The target is a NIPSNAP domain-containing protein from Alphaproteobacteria.

Target sequence: MIVDFRTYTLSVGYVPKFLELFENIGLPIQKKILGNFLAMFKHEFGNTNEIIHMWGYESFQDREKRRSECAKNEEFLAYVKEARQYIIKQEVKLLIPTPSSPILRVKS

Starting nanobody, numbered sequentially along the chain: QVQLVESGGGLVQAEGSLRLSCLVSGDVFGPYWVGWYRQAPGKQREFVARIMFFGKIEYADSVRGRFTISKDNSKKTLYLQMGSLQPEDTAVYYCRLIRFGYYWGQGTQVTVSS

All structures here, and all verdicts on whether a change helps, hurts or preserves binding, come from computation rather than measurement.

## Step 1

In the binder's CDR2, Met52 rests against the target's Ala78 and Glu82. What does p.Met52Arg do?

Result: The modelled interface deteriorates sharply, and the starting design remains the current lead. The variant has no reliable pose to inspect. Arginine could in principle pair with Glu82, but may be too long and polar for this spot.

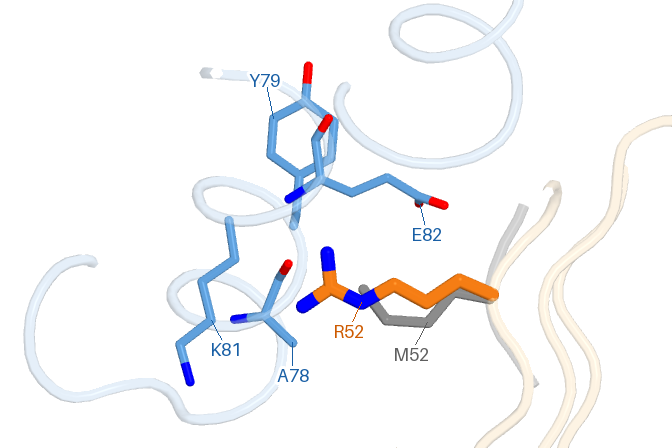
Close-up of p.Met52Arg overlaid on the earlier design's pose, with the old side chain gray, the new one orange and target residues Ala78, Tyr79, Lys81 and Glu82 blue. These views use one predicted model apiece and draw its polar contacts as dashes; the text follows the consensus of the predictions, so the two can differ.

## Step 2

Arg99 in the binder's CDR3 only grazes the target's Asn24. How does p.Arg99Lys fare?

Result: It ranks better and becomes the current lead. Lys99 lies against Asn24 and hydrogen-bonds to it, so the slimmer side chain probably fits there more easily. The gain comes despite binder Glu58 approaching the like-charged target Glu74.

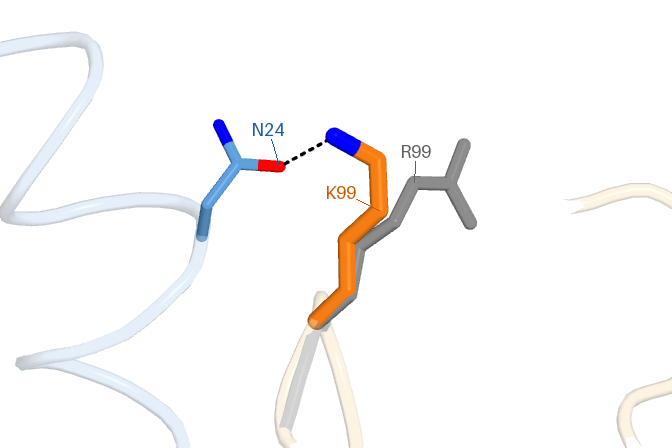
Close-up of p.Arg99Lys with target Asn24.

## Step 3

The binder's Ile98, also in CDR3, contacts the target's Ile25 and Ile29. What follows from p.Ile98Val?

Result: The variant is a far poorer predicted binder and is dropped. Val98 reaches Ile25 but not Ile29. Binder Tyr102 picks up contact with Ile29 and hydrogen bonds to the target backbone, yet these apparently cannot replace isoleucine's fuller coverage of the hydrophobic patch.

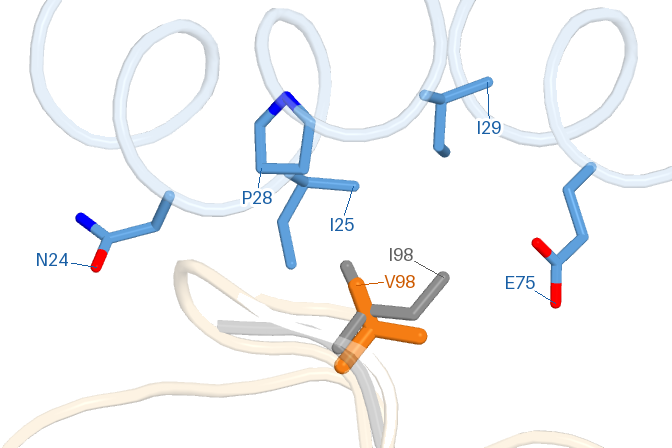
Close-up of p.Ile98Val with target Ile25, Pro28 and Ile29.

## Step 4

Phe54 in the binder's CDR2 sits against target Lys17, Leu21, Glu82 and Tyr86, and has a backbone hydrogen bond with Glu82. What is the effect of p.Phe54Trp?

Result: The substitution is expected to reduce affinity, so Phe54 stays. Tryptophan keeps the Lys17 and Glu82 interactions but loses Leu21 and Tyr86. The larger ring probably cannot settle against these hydrophobic side chains.

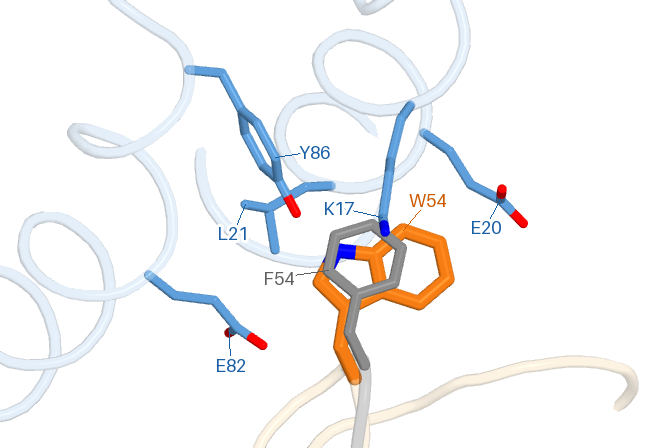
Close-up of p.Phe54Trp with target Lys17, Leu21, Glu82 and Tyr86.

## Step 5

How does p.Phe54Leu compare with the current lead, whose phenyl ring spans target Lys17, Leu21, Glu82 and Tyr86?

Result: It ranks much worse and is set aside. Leu54 holds on to Glu82 alone, while the binder also loses the contact of Phe47 with target Glu74 and the hydrogen bond of Lys99 with target Asn24. Hydrophobicity seems insufficient here without the ring's reach and flat shape.

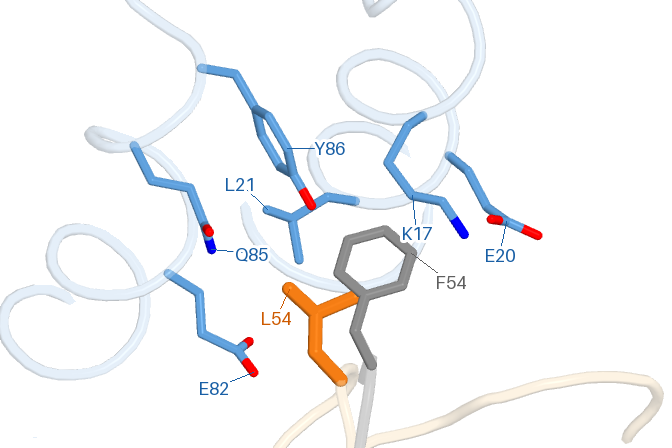
Close-up of p.Phe54Leu with target Lys17, Leu21, Glu82 and Tyr86.

## Step 6

Tyr102 in the binder's CDR3 leans on the target's Lys32. What happens with p.Tyr102Asp?

Result: A large loss of affinity is predicted, and Tyr102 is kept. Asp102 forms a salt bridge with Lys32, but binder Arg96 also comes close to that positive charge, and binder Tyr37 loses its hydrogen bond to target Glu74 and its packing against Glu74 and Glu75. The charge pair is probably a poor trade for aromatic packing.

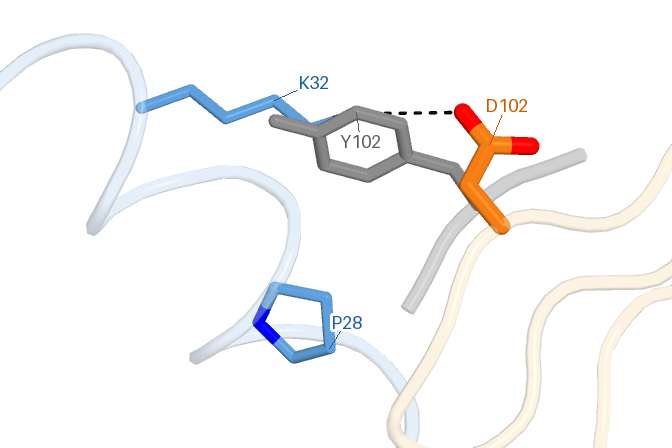
Close-up of p.Tyr102Asp with target Pro28 and Lys32.

## Step 7

Binder Phe54 still touches target Lys17, Leu21, Glu82 and Tyr86. What does p.Phe54Ser bring?

Result: The modelled interface deteriorates greatly, leaving the current lead in place. Serine keeps the backbone hydrogen bond with Glu82 and adds a side-chain one, but the ring's packing is gone, and neighboring binder Phe53 leaves target Asn24. The polar contact appears to be worth less than the surface left uncovered.

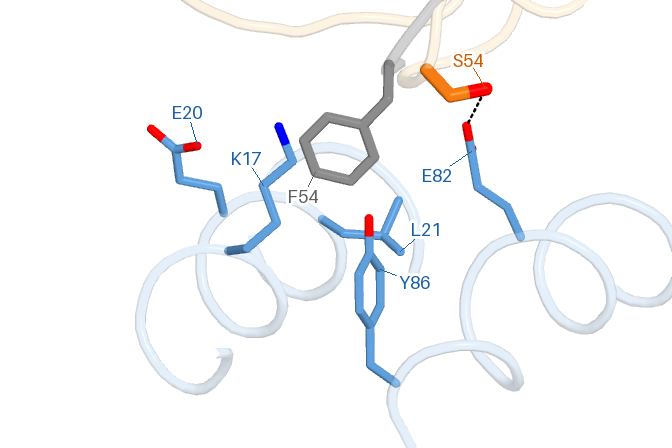
Close-up of p.Phe54Ser with target Lys17, Leu21, Glu82 and Tyr86.

## Step 8

Arg50 in the binder's CDR2 forms a salt bridge with the target's Glu74. How does the design respond to p.Arg50Tyr?

Result: The variant ranks far worse and is discarded. Its placement on the target is too uncertain for contacts to be assigned. Plausibly, a neutral, rigid ring cannot stand in for the positive charge beside this acidic part of the target.

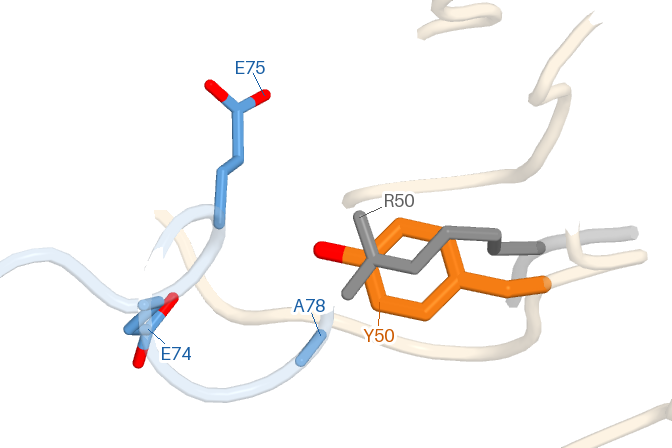
Close-up of p.Arg50Tyr with target Glu74, Glu75 and Ala78.

## Step 9

Trp33 in the binder's CDR1 contacts target Ile25, Ile29, Glu75, Ala78 and Tyr79 and hydrogen-bonds to Glu82. What comes of p.Trp33Tyr?

Result: It is expected to hurt badly, so Trp33 remains. Tyrosine still bonds to Glu82 but misses Ile29 and Glu75. Binder Phe53 loses target Glu20, Asn24 and Ile25, while binder Pro31 moves against target Glu20, Leu21 and Asn24. The smaller ring seems to underfill the site and let the loops shift.

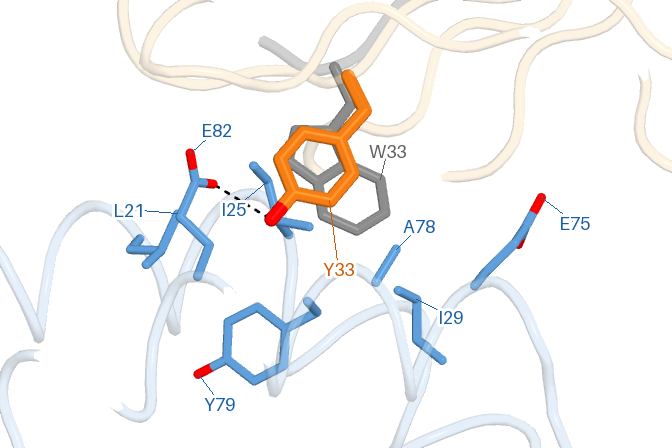
Close-up of p.Trp33Tyr with target Ile25, Ile29, Glu75, Ala78, Tyr79 and Glu82.

## Step 10

The binder's CDR2 residue Phe53 lies across target Glu20, Leu21, Asn24 and Ile25, with a backbone hydrogen bond to Glu82. Where does p.Phe53Ile rank?

Result: Worse than the current lead, which is retained. Ile53 keeps Glu20, Leu21 and Ile25 but loses Asn24, and both it and binder Phe54 lose their backbone bonds to Glu82. The branched side chain may change how the loop sits against the target's helices.

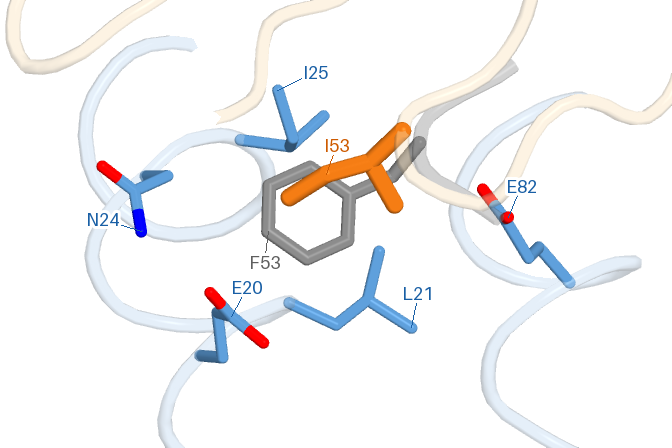
Close-up of p.Phe53Ile with target Glu20, Leu21, Asn24, Ile25 and Glu82.

## Step 11

Phe100 in the binder's CDR3 rests on target Glu23 and Asn24, and its backbone hydrogen-bonds to that of Asn24. What does p.Phe100Gly do?

Result: The modelled interface improves, and the current lead becomes p.Arg99Lys + p.Phe100Gly. Gly100 keeps just the backbone bond. Binder Arg96 now packs against target Glu75 and binder Glu58 moves away from target Glu74, although Lys99 loses its hydrogen bond to Asn24. The ring may have contributed little on this polar surface, and glycine may let the loop settle more comfortably.

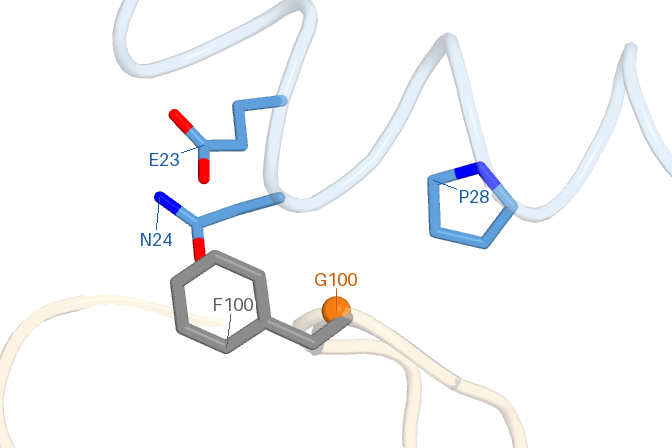
Close-up of p.Phe100Gly with target Glu23, Asn24 and Pro28.

## Step 12

With Gly100 in place, binder Phe54 still contacts target Lys17, Leu21, Glu82 and Tyr86. How does p.Phe54Ser fare in this background?

Result: It gives a poorer predicted binder and is not kept. Serine again offers only hydrogen bonds to Glu82, and binder Phe53 again parts from target Asn24. Every replacement tried here loses Leu21 and Tyr86, which suggests that these contacts matter.

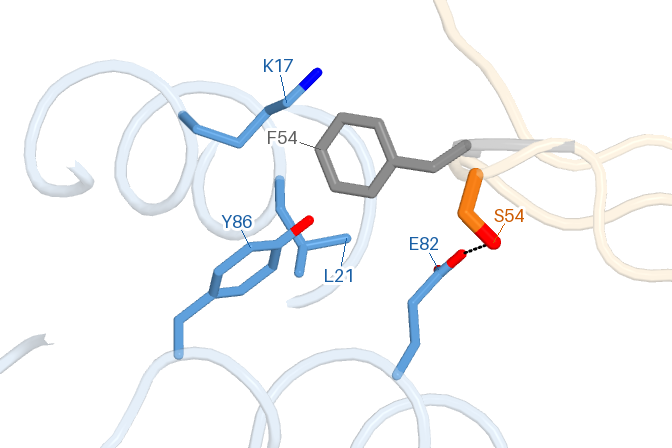
Close-up of p.Phe54Ser with target Lys17, Leu21, Glu82 and Tyr86.

## Step 13

Glu58 in the binder's CDR2 makes a salt bridge with the target's Lys81. What is the consequence of p.Glu58Gln?

Result: Affinity is expected to fall, so Glu58 stays. The neutral glutamine loses the bridge and merely brushes target Ala78. Binder Met52, Phe53 and Phe54 also lose contact with target Ala78, Asn24 and Leu21, respectively, so the cost may reflect a looser CDR2 as well as the missing charge.

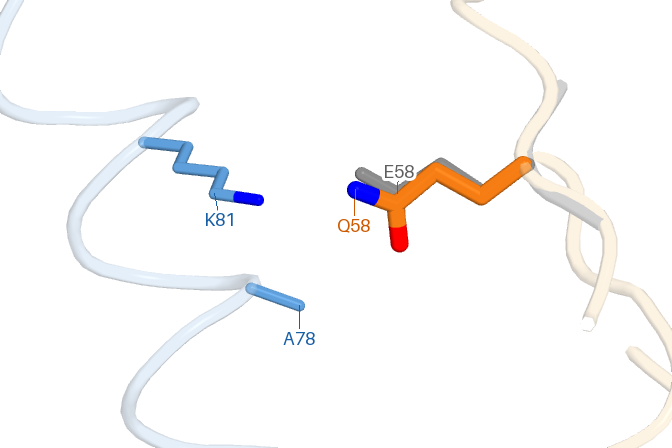
Close-up of p.Glu58Gln with target Ala78 and Lys81.

## Step 14

In the current lead, CDR3 residue Lys99 lies against the target's Asn24. What follows from p.Lys99Ser?

Result: The variant ranks worse, and lysine is retained. Ser99 hardly reaches Asn24, binder Phe53 loses that residue too, and binder Arg96 no longer packs against target Glu75. Lysine seems to have a useful length and shape, since both arginine and serine make only glancing contact.

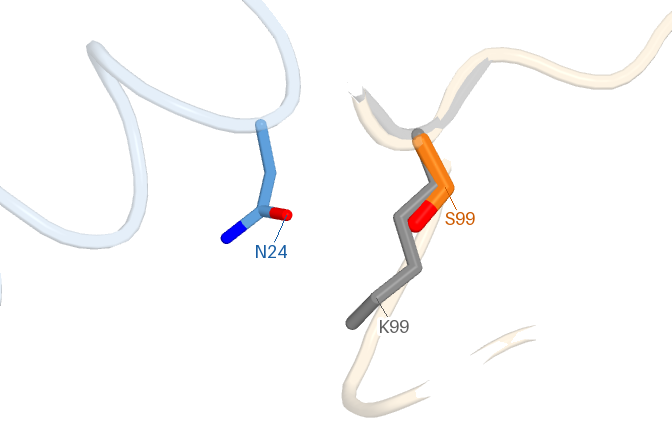
Close-up of p.Lys99Ser with target Asn24.

## Step 15

Binder Met52 still touches target Ala78 and Glu82. What is the effect of p.Met52Leu?

Result: Predicted binding is essentially unchanged, and the current lead keeps methionine. Leu52 contacts Glu82 but not Ala78, and the salt bridge between binder Glu58 and target Lys81 disappears. The contacts do not explain why these losses are tolerated, but a medium-sized nonpolar side chain appears to suit this position far better than arginine.

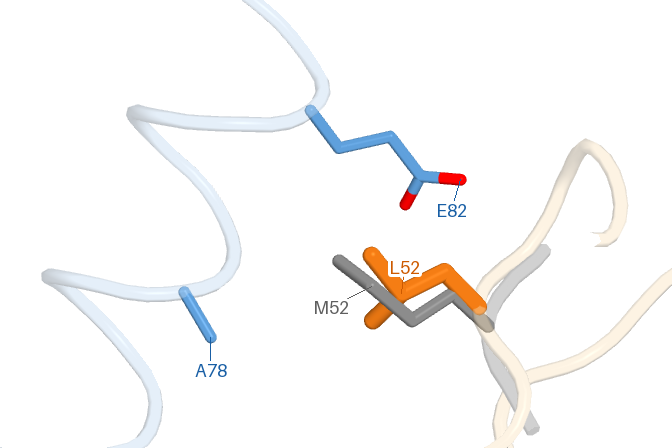
Close-up of p.Met52Leu with target Ala78 and Glu82.

## Step 16

In the Gly100 background, binder Trp33 touches target Ile25, Ile29, Glu75, Ala78 and Tyr79 and bonds to Glu82. How does p.Trp33Tyr compare here?

Result: The modelled interface deteriorates, and the variant is dropped. Tyr33 hydrogen-bonds to Glu82 and to the backbone of Ala78 and Tyr79, yet again misses Ile29 and Glu75. The added polar contacts apparently do not make up for tryptophan's broader surface.

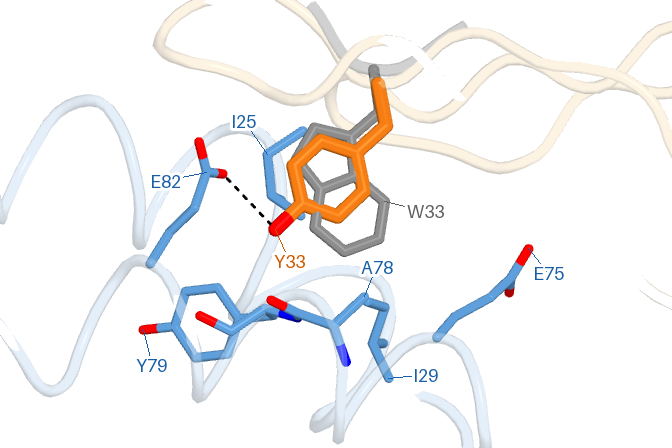
Close-up of p.Trp33Tyr with target Ile25, Ile29, Glu75, Ala78, Tyr79 and Glu82.

## Step 17

Binder Glu58 remains paired with target Lys81. What happens with p.Glu58Pro?

Result: The substitution is expected to hurt and is not adopted. Pro58 has no lasting contact with the target, and binder Phe53 loses target Asn24 and Ile25. Because the Lys81 bridge vanished without penalty in step 15, disturbance of CDR2 may matter more than the charge pair itself.

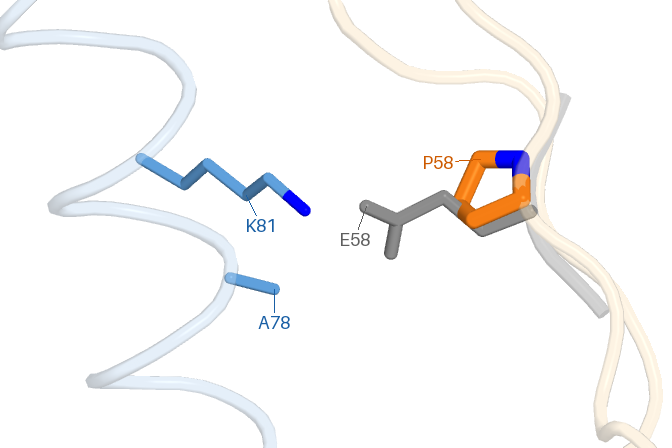
Close-up of p.Glu58Pro with target Ala78 and Lys81.

## Step 18

The indole of binder Trp33 covers target Ile25, Ile29, Glu75, Ala78 and Tyr79 and donates a hydrogen bond to Glu82. What does p.Trp33Phe do?

Result: It makes a poorer predicted binder, so tryptophan stays. Phe33 keeps Ile25, Ala78 and Tyr79 but loses Ile29, Glu75 and the hydrogen bond. Tyrosine kept that bond and also ranked worse, so ring size is the likelier common cause.

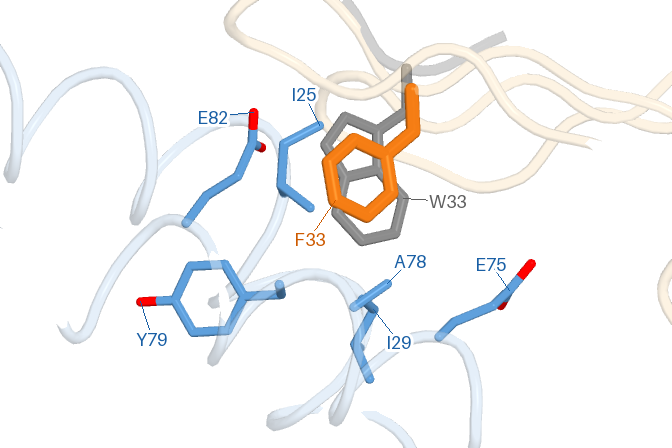
Close-up of p.Trp33Phe with target Ile25, Ile29, Glu75, Ala78, Tyr79 and Glu82.

## Step 19

Binder Tyr102 now rests on the target's Pro28 as well as Lys32. How does p.Tyr102Asp fare in this setting?

Result: It ranks worse, and the current lead stands. Asp102 again pairs with Lys32 but gives up the ring's packing, while binder Tyr37 and Arg96 stop packing against target Glu75. Proline and the lysine's carbon chain probably suit an aromatic partner better than a short acid.

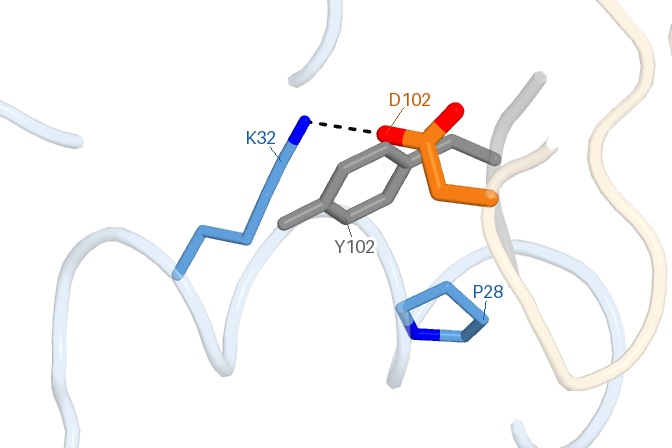
Close-up of p.Tyr102Asp with target Pro28 and Lys32.

## The final design and what the target favors

The best design is p.Arg99Lys + p.Phe100Gly. It ranks far better than the starting nanobody, and its interface is predicted with moderate confidence.

Final sequence: QVQLVESGGGLVQAEGSLRLSCLVSGDVFGPYWVGWYRQAPGKQREFVARIMFFGKIEYADSVRGRFTISKDNSKKTLYLQMGSLQPEDTAVYYCRLIKGGYYWGQGTQVTVSS

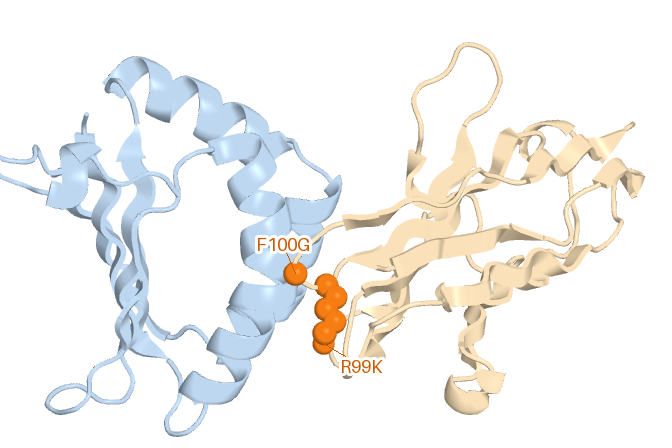
The whole final complex, with the target pale blue, the binder pale orange and the side chains that differ from the start as orange spheres.

The predictions favor close hydrophobic packing across the target's helices. On the binder, that means tryptophan at 33 and isoleucine at 98 to cover target Ile25 and Ile29, phenylalanine at 53 and 54 around target Leu21 and Tyr86, and tyrosine at 102 against target Pro28 and Lys32. Position 52 accepts methionine or leucine.

Polar contacts surround this core. The models prefer binder Arg50 opposite target Glu74 and binder Glu58 near target Lys81. Binder Tyr37, Phe47 and Arg96 also engage the target's Glu74 and Glu75 patch, but were never substituted. Beside target Asn24, lysine is favored at binder position 99 and glycine at 100, where the backbone supplies the contact.

The predictions argue against shrinking the core side chains, enlarging Phe54, putting arginine at 52, or exchanging a well-packed ring for a hydrogen bond or salt bridge.